# Mutating a minibinder against Regulator of G protein signaling 10

The target is Regulator of G protein signaling 10: MFNRAVSRLSRKRPPSDIHGSDGSPSSSQQNPKSTAKWAASLENLLEDPEGVKRFREFLKKEFSEENVLFWLACEDFKKTQDKKQMQEKAKEIYMTFLSSKASSQVNVEGQSRLNEKILEEPHPLMFQKLQDQIFNLMKYDSYSRFLKSDLFLKHKRTEEEEEDAPDAQTAAKRASRIYNT

We start from this minibinder: SIEEEIREIRELIAEIEAEIEYWDTELKAAERAGASKEYISMLEDILIELWETEFELKEELKELEAQ

This is the structural model for those sequences.
């Protein structure tokens, strides 16, 4: 379920940056690195399935993974067209994240406006204001720490080493020269 | 009469549903075009108000039909 939601969310909110692998030569013309896109905005991070995977890993260590799970569930909910499925998903989101007895309760205000009647006749934006609260909570808290985390910095360093690896290019050229001579 | 009130509420609901369809189309187009967050939020607020209004009208309609 959540993996499908992540895939749909990545397609629904494309970044302004182009992400494609075009195989550019070793000139200064490069597509933005994944970590550069993730650091540019939380939107970019959440659009990339790899970004979501790593951000969830970080949030698990901080015991706040429910925040991104709630956000993703709301994105999937908005794309649901079948009325019966929408009703089922609305009840699931409420019971999982918003109820006073929720197993993965998120810290939002205004969830009391969601009552039994609206859960029986949901609309696609019924969670939007709550989703925005969680997005901002992550943006100004967890996301800031993620960008400073060993998890993120290690991945960034690895990407920079792969891109700036003159040893890899030089070793390949030297190996080719030795092997072919 | 109650029958006239029911007819008027059904007409209002139909008008609200047409507005919802129009603004939902505008929201989706704005999202595809990469419109600003402020503009997208404005469209979302319009739709939320329309859906809340429709909900209230449908609840009133149920009350009248039960009479």
């Amino acid at each position: 379920m959540f993996n499908r939601a992540v895939s749909r969310l990545s397609r629904k909110r494309p970044p302004s940056d182009i992400h494609g692998s075009d195989g550019s030569p070793s000139s200064s013309q490069q597509n933005p690195k994944s970590t550069a896109k993730w650091a540019a905005s939380l939107e970019n991070l959440l659009e990339d399935p790899e970004g979501v995977k790593r951000f969830r890993e970080f949030l698990k260590k901080e015991f706040s993974e429910e925040n991104v799970l709630f956000w993703l569930a709301c994105e999937d909910f908005k794309k649901t067209q079948d009325k019966k499925q929408m009703q089922e998903k609305a009840k699931e989101i409420y019971m999982t994240f918003l109820s006073s007895k929720a197993s993965s309760q998120v810290n939002v205000e205004g969830q009391s406006r969601l009552n039994e009647k609206i859960l029986e006749e949901p609309h696609p934006l019924m969670f939007q204001k709550l989703q925005d609260q969680i997005f901002n909570l992550m943006k100004y808290d967890s996301y800031s720490r993620f960008l400073k985390s060993d998890l993120f910095l290690k991945h960034k360093r690895t990407e920079e080493e792969e891109e700036d690896a003159p040893d890899a290019q030089t070793a390949a050229k030297r190996a080719s020269r030795i092997y072919n001579t | 009469s109650i029958e006239e009130e029911i007819r008027e509420i059904r007409e209002l609901i139909a008008e609200i549903e047409a507005e919802i369809e129009y603004w939902d189309t505008e929201l989706k187009a704005a999202e595809r075009a990469g419109a600003s967050k402020e503009y997208i939020s404005m469209l979302e607020d319009i739709l939320i108000e329309l859906w809340e209004t429709e909900f209230e009208l449908k609840e009133e309609l149920k009350e009248l039909e039960a009479q």

The structures and effects we discuss are a model's predictions, plausible but untested by experiment.

## Trial 1: I16T

We begin with binder Ile16, in helix 1, which has no lasting contact with the target. Here's what I16T is predicted to do: it lowers affinity sharply. The model finds no convincing bound arrangement. Contacts don't explain this, but polar threonine may unsettle the binder's own fold. We keep the starting design as the parent, our best so far.

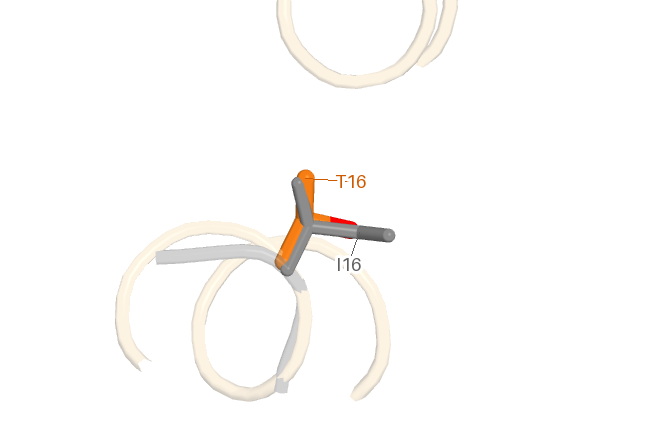
I16T overlaid on the parent's pose, with the old side chain gray and the new one orange; target residues, blue in these close-ups, are too distant to appear. These views use one predicted model apiece and draw its polar contacts as dashes; only those that persist from model to model count as bonds in the text.

## Trial 2: E44W and E59W

In helix 2, Glu44 rests against target Leu125 and Gln128, near the like-charged Asp132, while Glu59 forms a salt bridge with target Lys117. Putting tryptophan at both positions is predicted to weaken binding greatly. No reliable complex emerges. The bulky rings may not fit, or the salt bridge may be missed. The parent stays.

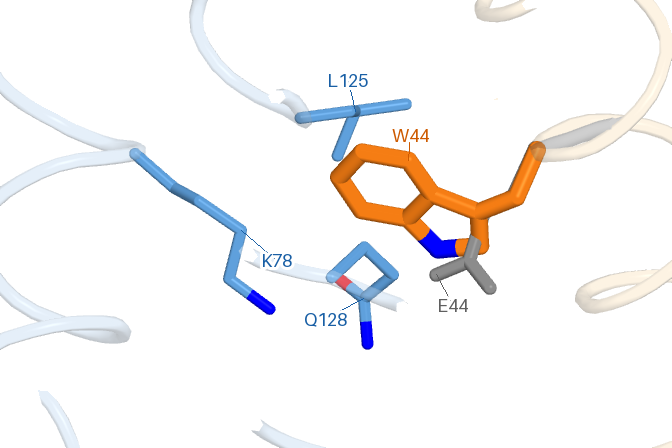
E44W overlaid on the parent's pose, with target Lys78, Leu125 and Gln128.

## Trial 3: E52K

Next we reverse the charge of Glu52, a helix 2 residue without a consistent target partner. The E52K variant is predicted to be a far worse binder than the parent. Its placement is uncertain, perhaps because nearby target Arg113 repels lysine. We keep glutamate.

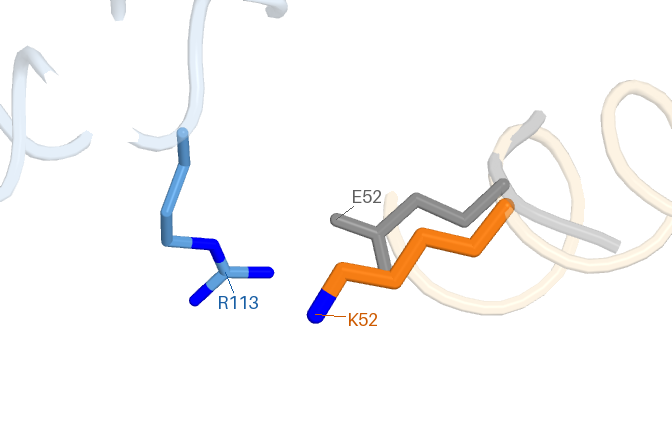
E52K overlaid on the parent's pose, with target Arg113.

## Trial 4: K37R

Lys37, in helix 2, pairs with target Glu43 but also lies near the positive target Lys139. Against this target, K37R makes for a better predicted binder. The arginine bridges to target Asp132 instead, and its broad charged tip may suit that partner in this design. This becomes the parent.

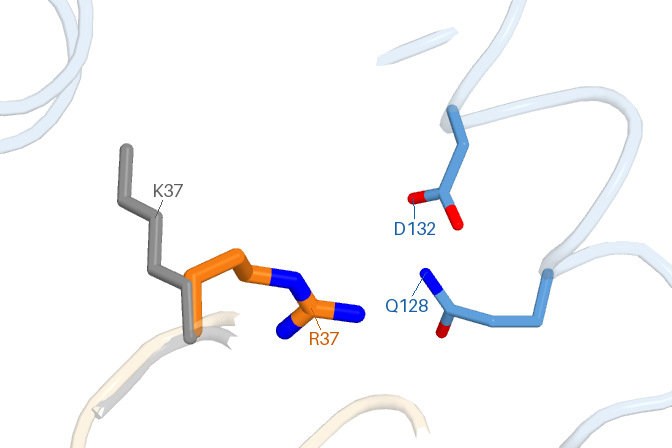
K37R, with the old binder overlaid on the new pose beside target Gln128 and Asp132.

## Trial 5: E11A and E44R

Glu11, in helix 1, has no regular target contact, and Glu44 still lies on target Leu125 and Gln128, close to Asp132. Here's what E11A and E44R do together in the model: they raise affinity.

Ala11 stays out of contact. Arg44 keeps the packing and sheds the repulsion from Asp132, though it lies near the positive target Lys78. Binder Arg37 switches to target Glu43, Ser36 meets target Asp22, and Asp45 and Ile48 lose target Lys129. A long side chain without negative charge may suit position 44, but we can't separate the two mutations. Both carry forward.

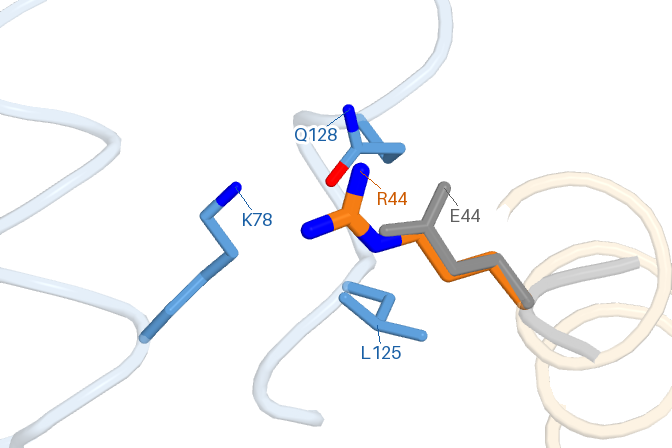
E44R with target Lys78, Leu125 and Gln128.

## Trial 6: Y22Q and E52Q

Tyr22, in helix 1, leans on target Arg13, while Glu52 grazes target Arg8 and Lys129. Glutamine at both positions is expected to weaken binding substantially.

Gln22 loses its partner, and Gln52 only brushes Arg8. The binder shifts, moving its Trp51 off target Pro124 and Leu125 and onto Ile118 and Met126. Both an aromatic ring and a negative charge complement arginine, so either loss could matter. We keep the parent.

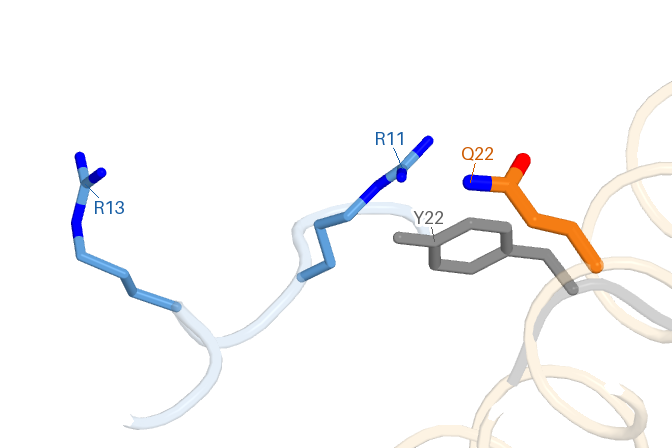
Y22Q with target Arg11 and Arg13.

## Trial 7: I9V, R37K and W51Y

Ile9, in helix 1, has no stable target contact. Arg37 pairs with target Glu43, and Trp51, in helix 2, covers the target's loop at His123, Pro124 and Leu125. With I9V, R37K and W51Y, we get a better predicted binder than the parent.

Val9 meets target Phe2. Lys37 lies against Glu43 and keeps the salt bridge, again near target Lys139. Tyr51 holds His123 and Pro124 but releases Leu125. The smaller ring may sit more comfortably, although this trial can't assign credit. All three mutations enter the new parent.

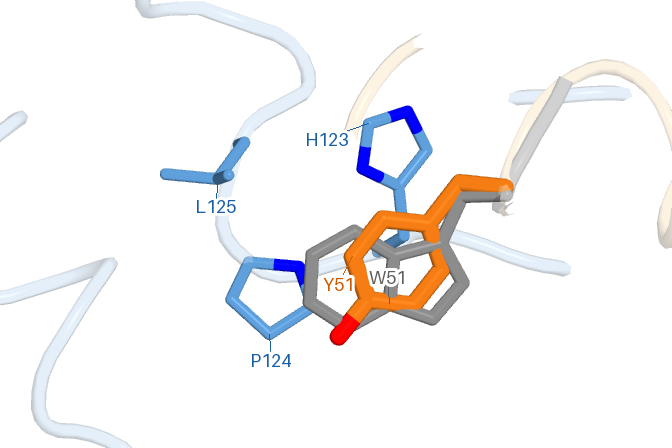
W51Y with target His123, Pro124 and Leu125.

## Trial 8: E15G and Y51D

Glu15, in helix 1, touches target Leu9, and Tyr51 lies on target His123 and Pro124. E15G with Y51D makes for a much worse binder in the prediction, and no dependable pose is found. Glycine may loosen the helix, while a short, charged aspartate probably cannot replace the ring. Neither is kept.

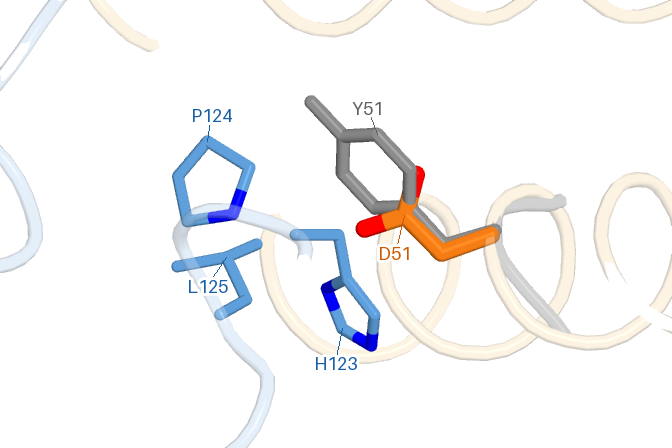
Y51D overlaid on the parent's pose, with target His123, Pro124 and Leu125.

## Trial 9: V9D, Y51Q and K62Y

Val9 contacts target Phe2, Tyr51 contacts the target's loop, and Lys62, in helix 2, pairs with target Glu121. Here's what V9D, Y51Q and K62Y are computed to do: they lower affinity steeply. The model cannot place this binder with confidence. We have removed a greasy side chain, the ring at 51 and a salt bridge, and any could be responsible. The parent stands.

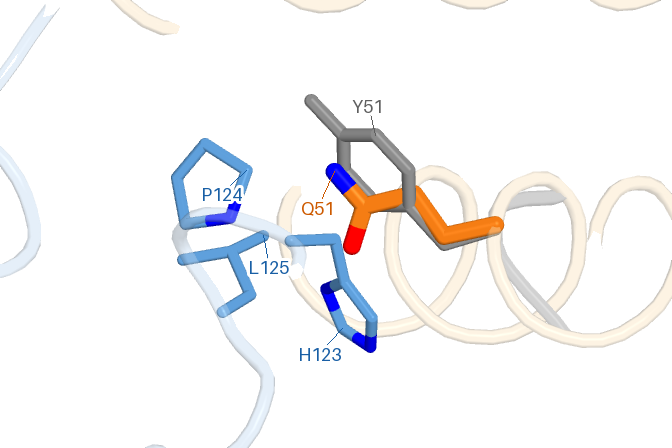
Y51Q overlaid on the parent's pose, with target His123, Pro124 and Leu125.

## Trial 10: E26S and R44N

Glu26, in helix 1, just reaches target Ser16. Arg44 lies along target Leu125 and Gln128, near Lys78. E26S and R44N together weaken predicted binding by a wide margin.

Ser26 has no steady partner, and Asn44 only skims Leu125 and Gln128. The binder moves, with Glu19 and Tyr22 losing target Arg13, and Lys37 no longer packing against target Glu43. Asparagine may simply be too short. We discard both mutations.

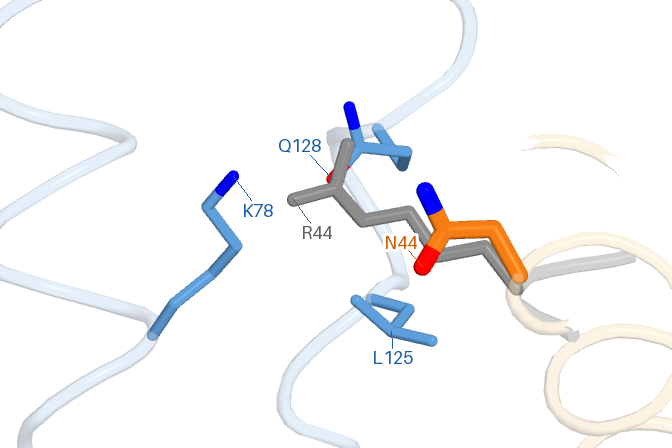
R44N with target Lys78, Leu125 and Gln128.

## Trial 11: E8V and Y51N

Glu8, in helix 1, makes no sustained target contact, while Tyr51 rests on target His123 and Pro124. The variant with E8V and Y51N is modelled as a far worse binder than the parent. It has no trustworthy pose. Losing the aromatic surface is a likely cause, though valine could contribute. The parent is unchanged.

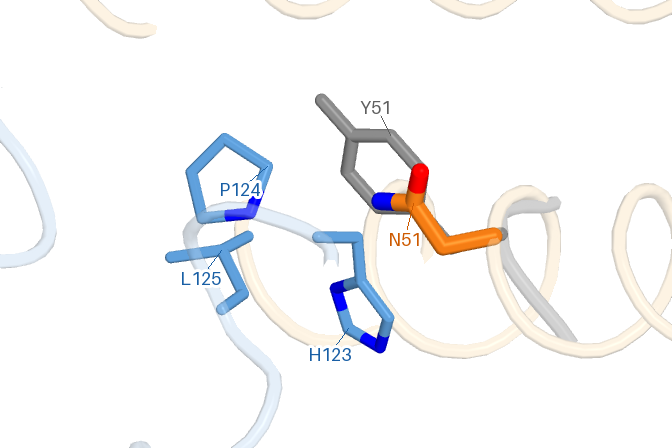
Y51N overlaid on the parent's pose, with target His123, Pro124 and Leu125.

## Trial 12: K37R, E52Q and K58H

In this parent, Lys37 pairs with target Glu43, Glu52 bridges to target Arg113, and Lys58, also in helix 2, grazes target Glu121. K37R, E52Q and K58H make for a much poorer predicted binder.

Arg37 hardly reaches Glu43, Gln52 only brushes target Arg8, and His58 stays marginal. Losing the salt bridges at 37 and 52 is the likely cost. Notice that K37R helped earlier, so its value may depend on the surrounding design. We keep the parent.

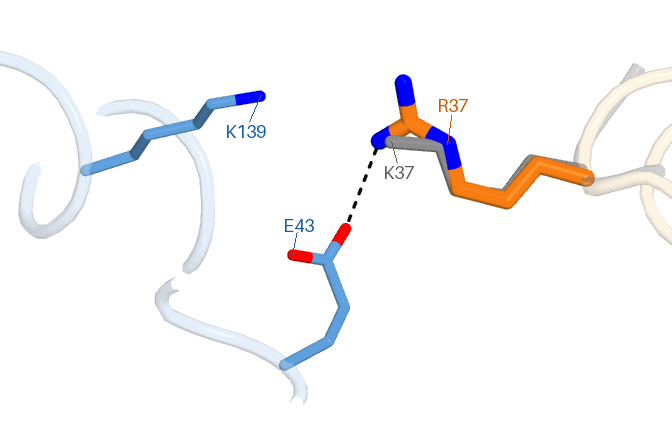
K37R with target Glu43 and Lys139.

## Trial 13: E8T, L47V and I48V

Glu8 is still without a partner. In helix 2, Leu47 and Ile48 press on target Leu125, with Ile48 also reaching Gln128. Here's what E8T, L47V and I48V do to predicted affinity: they lower it greatly.

Yet both valines keep their partners, Thr8 meets target Phe2, and Glu52 gains a salt bridge to target Lys129. Binder Thr53 does lose its packing against target Arg8. The contacts explain little, but valines may fill the space less well or weaken the helix. None is kept.

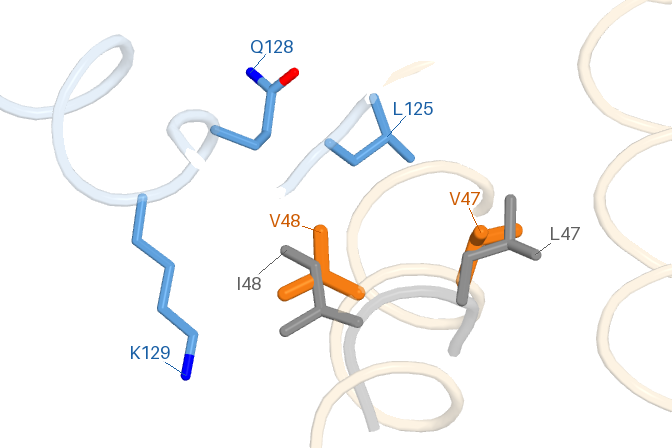
L47V and I48V with target Leu125, Gln128 and Lys129.

## Trial 14: I48L and E59K

Ile48 touches target Leu125 and Gln128. Glu59 pairs with target Lys117, though it sits near the negative Glu121. I48L and E59K in the binder are predicted to weaken binding severely.

Leu48 keeps only Leu125, and Lys59 finds no partner. Binder Tyr51 and Glu60 gain target Leu125 and Phe2, respectively, while Lys37 and Glu56 lose packing on target Glu43 and Met1. The broken salt bridge and the altered shape at 48 are both plausible causes. The parent stays.

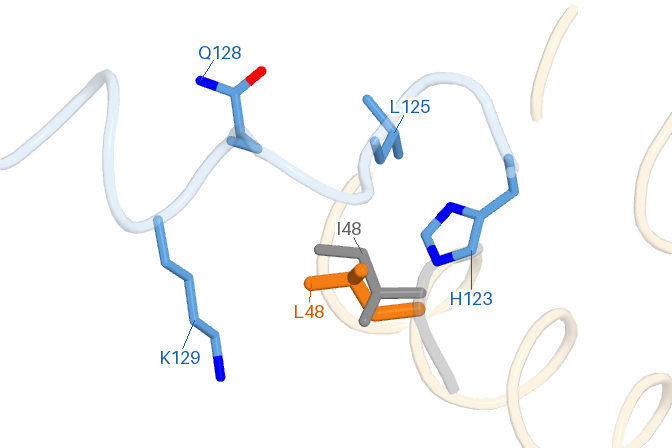
I48L with target His123, Leu125, Gln128 and Lys129.

## Trial 15: Y39H, L50V and T53P

These positions all lie in helix 2. Tyr39 brushes target Pro15 and Asp17, and Leu50 brushes target Arg8. Thr53 nestles against target Ala5 and Arg8, hydrogen bonding to the arginine. The variant with Y39H, L50V and T53P is expected to bind far worse than the parent.

His39 meets target Ile18, Val50 loses contact, and Pro53 keeps only Ala5. Binder Glu19 also loses its bridge to target Arg13. Proline is a natural suspect, since it removes the hydroxyl and can kink a helix. We drop all three.

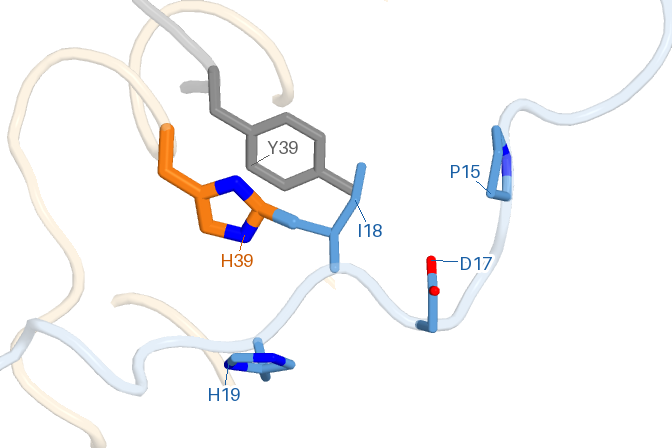
Y39H with target Pro15, Asp17, Ile18 and His19.

## Trial 16: Y51W

Now we change only Tyr51, which sits on target His123 and Pro124. Against this target, Y51W makes for a worse predicted binder.

Tryptophan retains those partners and adds Leu125, and binder Glu8 gains target Phe2, so broader contact need not mean a better fit. This single change shows that the model prefers tyrosine here, perhaps for its smaller ring. We keep Tyr51.

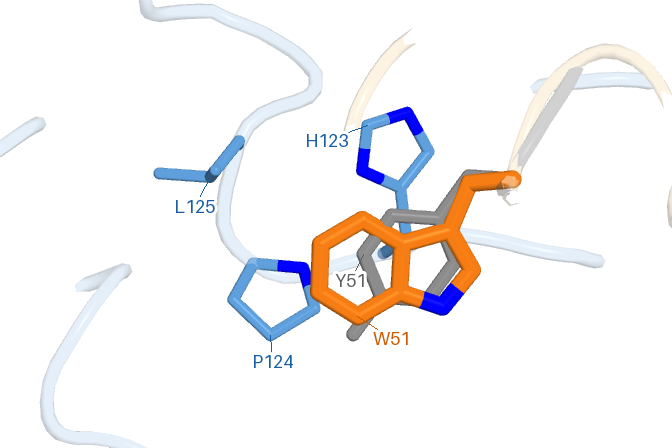
Y51W with target His123, Pro124 and Leu125.

## Trial 17: I48L and Y51Q

Ile48 lies against target Leu125 and Gln128, next to Tyr51 on target His123 and Pro124. Here's what I48L and Y51Q are predicted to do: they lower affinity drastically. No credible bound pose emerges. Reshaping one side chain and removing its neighbour's ring probably spoils the fit around the loop. The parent remains.

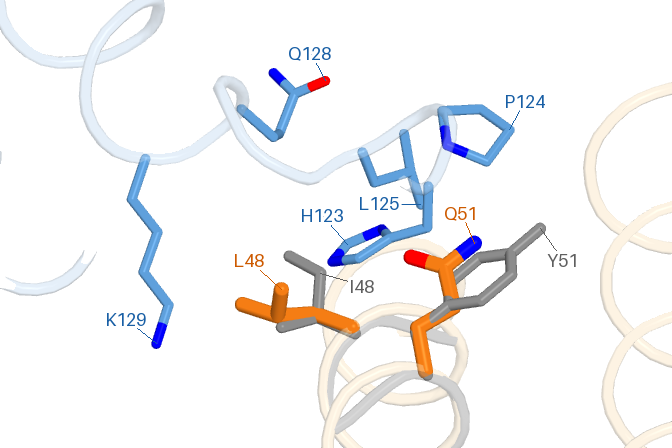
I48L and Y51Q overlaid on the parent's pose, with target His123, Pro124, Leu125, Gln128 and Lys129.

## The overall best design

Our best design comes from trial 7. It carries I9V, E11A, E44R and W51Y, with position 37 back at lysine. Its interface is confidently modelled, and it is predicted to bind far better than the start.

Its sequence is: SIEEEIREVRALIAEIEAEIEYWDTELKAAERAGASKEYISMLRDILIELYETEFELKEELKELEAQ

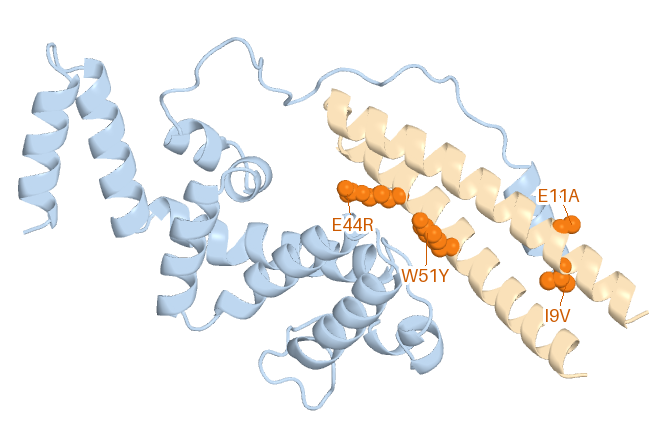
The final complex, with the target pale blue, the binder pale orange and the side chains that differ from the start as orange spheres.

## What this target wants

The predictions favor a close fit around the target's His123, Pro124 and Leu125. On the binder, that means an aromatic ring at 51, preferably tyrosine, beside hydrophobic Leu47 and Ile48 and a long side chain such as Arg44.

They also favor matched charges: binder Lys37 with target Glu43, Glu52 with Arg113, Glu59 with Lys117, and Lys62 with Glu121.

The target's arginine-rich N-terminal stretch supplies the other surface. Binder Val9 and Leu12 cover its Phe2, and Glu15 and Ile16 its Leu9. Binder Glu19, Tyr22 and Trp23 gather around its Arg13, while Glu49, Thr53 and Glu56 engage its Arg11, Arg8 and Arg4.

The predictions argue most directly against threonine at 16 and lysine at 52, each tested alone. With less certainty, because the mutations came in groups, they disfavor nonaromatic polar residues at 51, shorter side chains at 44, 47 and 48, lost salt bridges, and glycine or proline within the helices.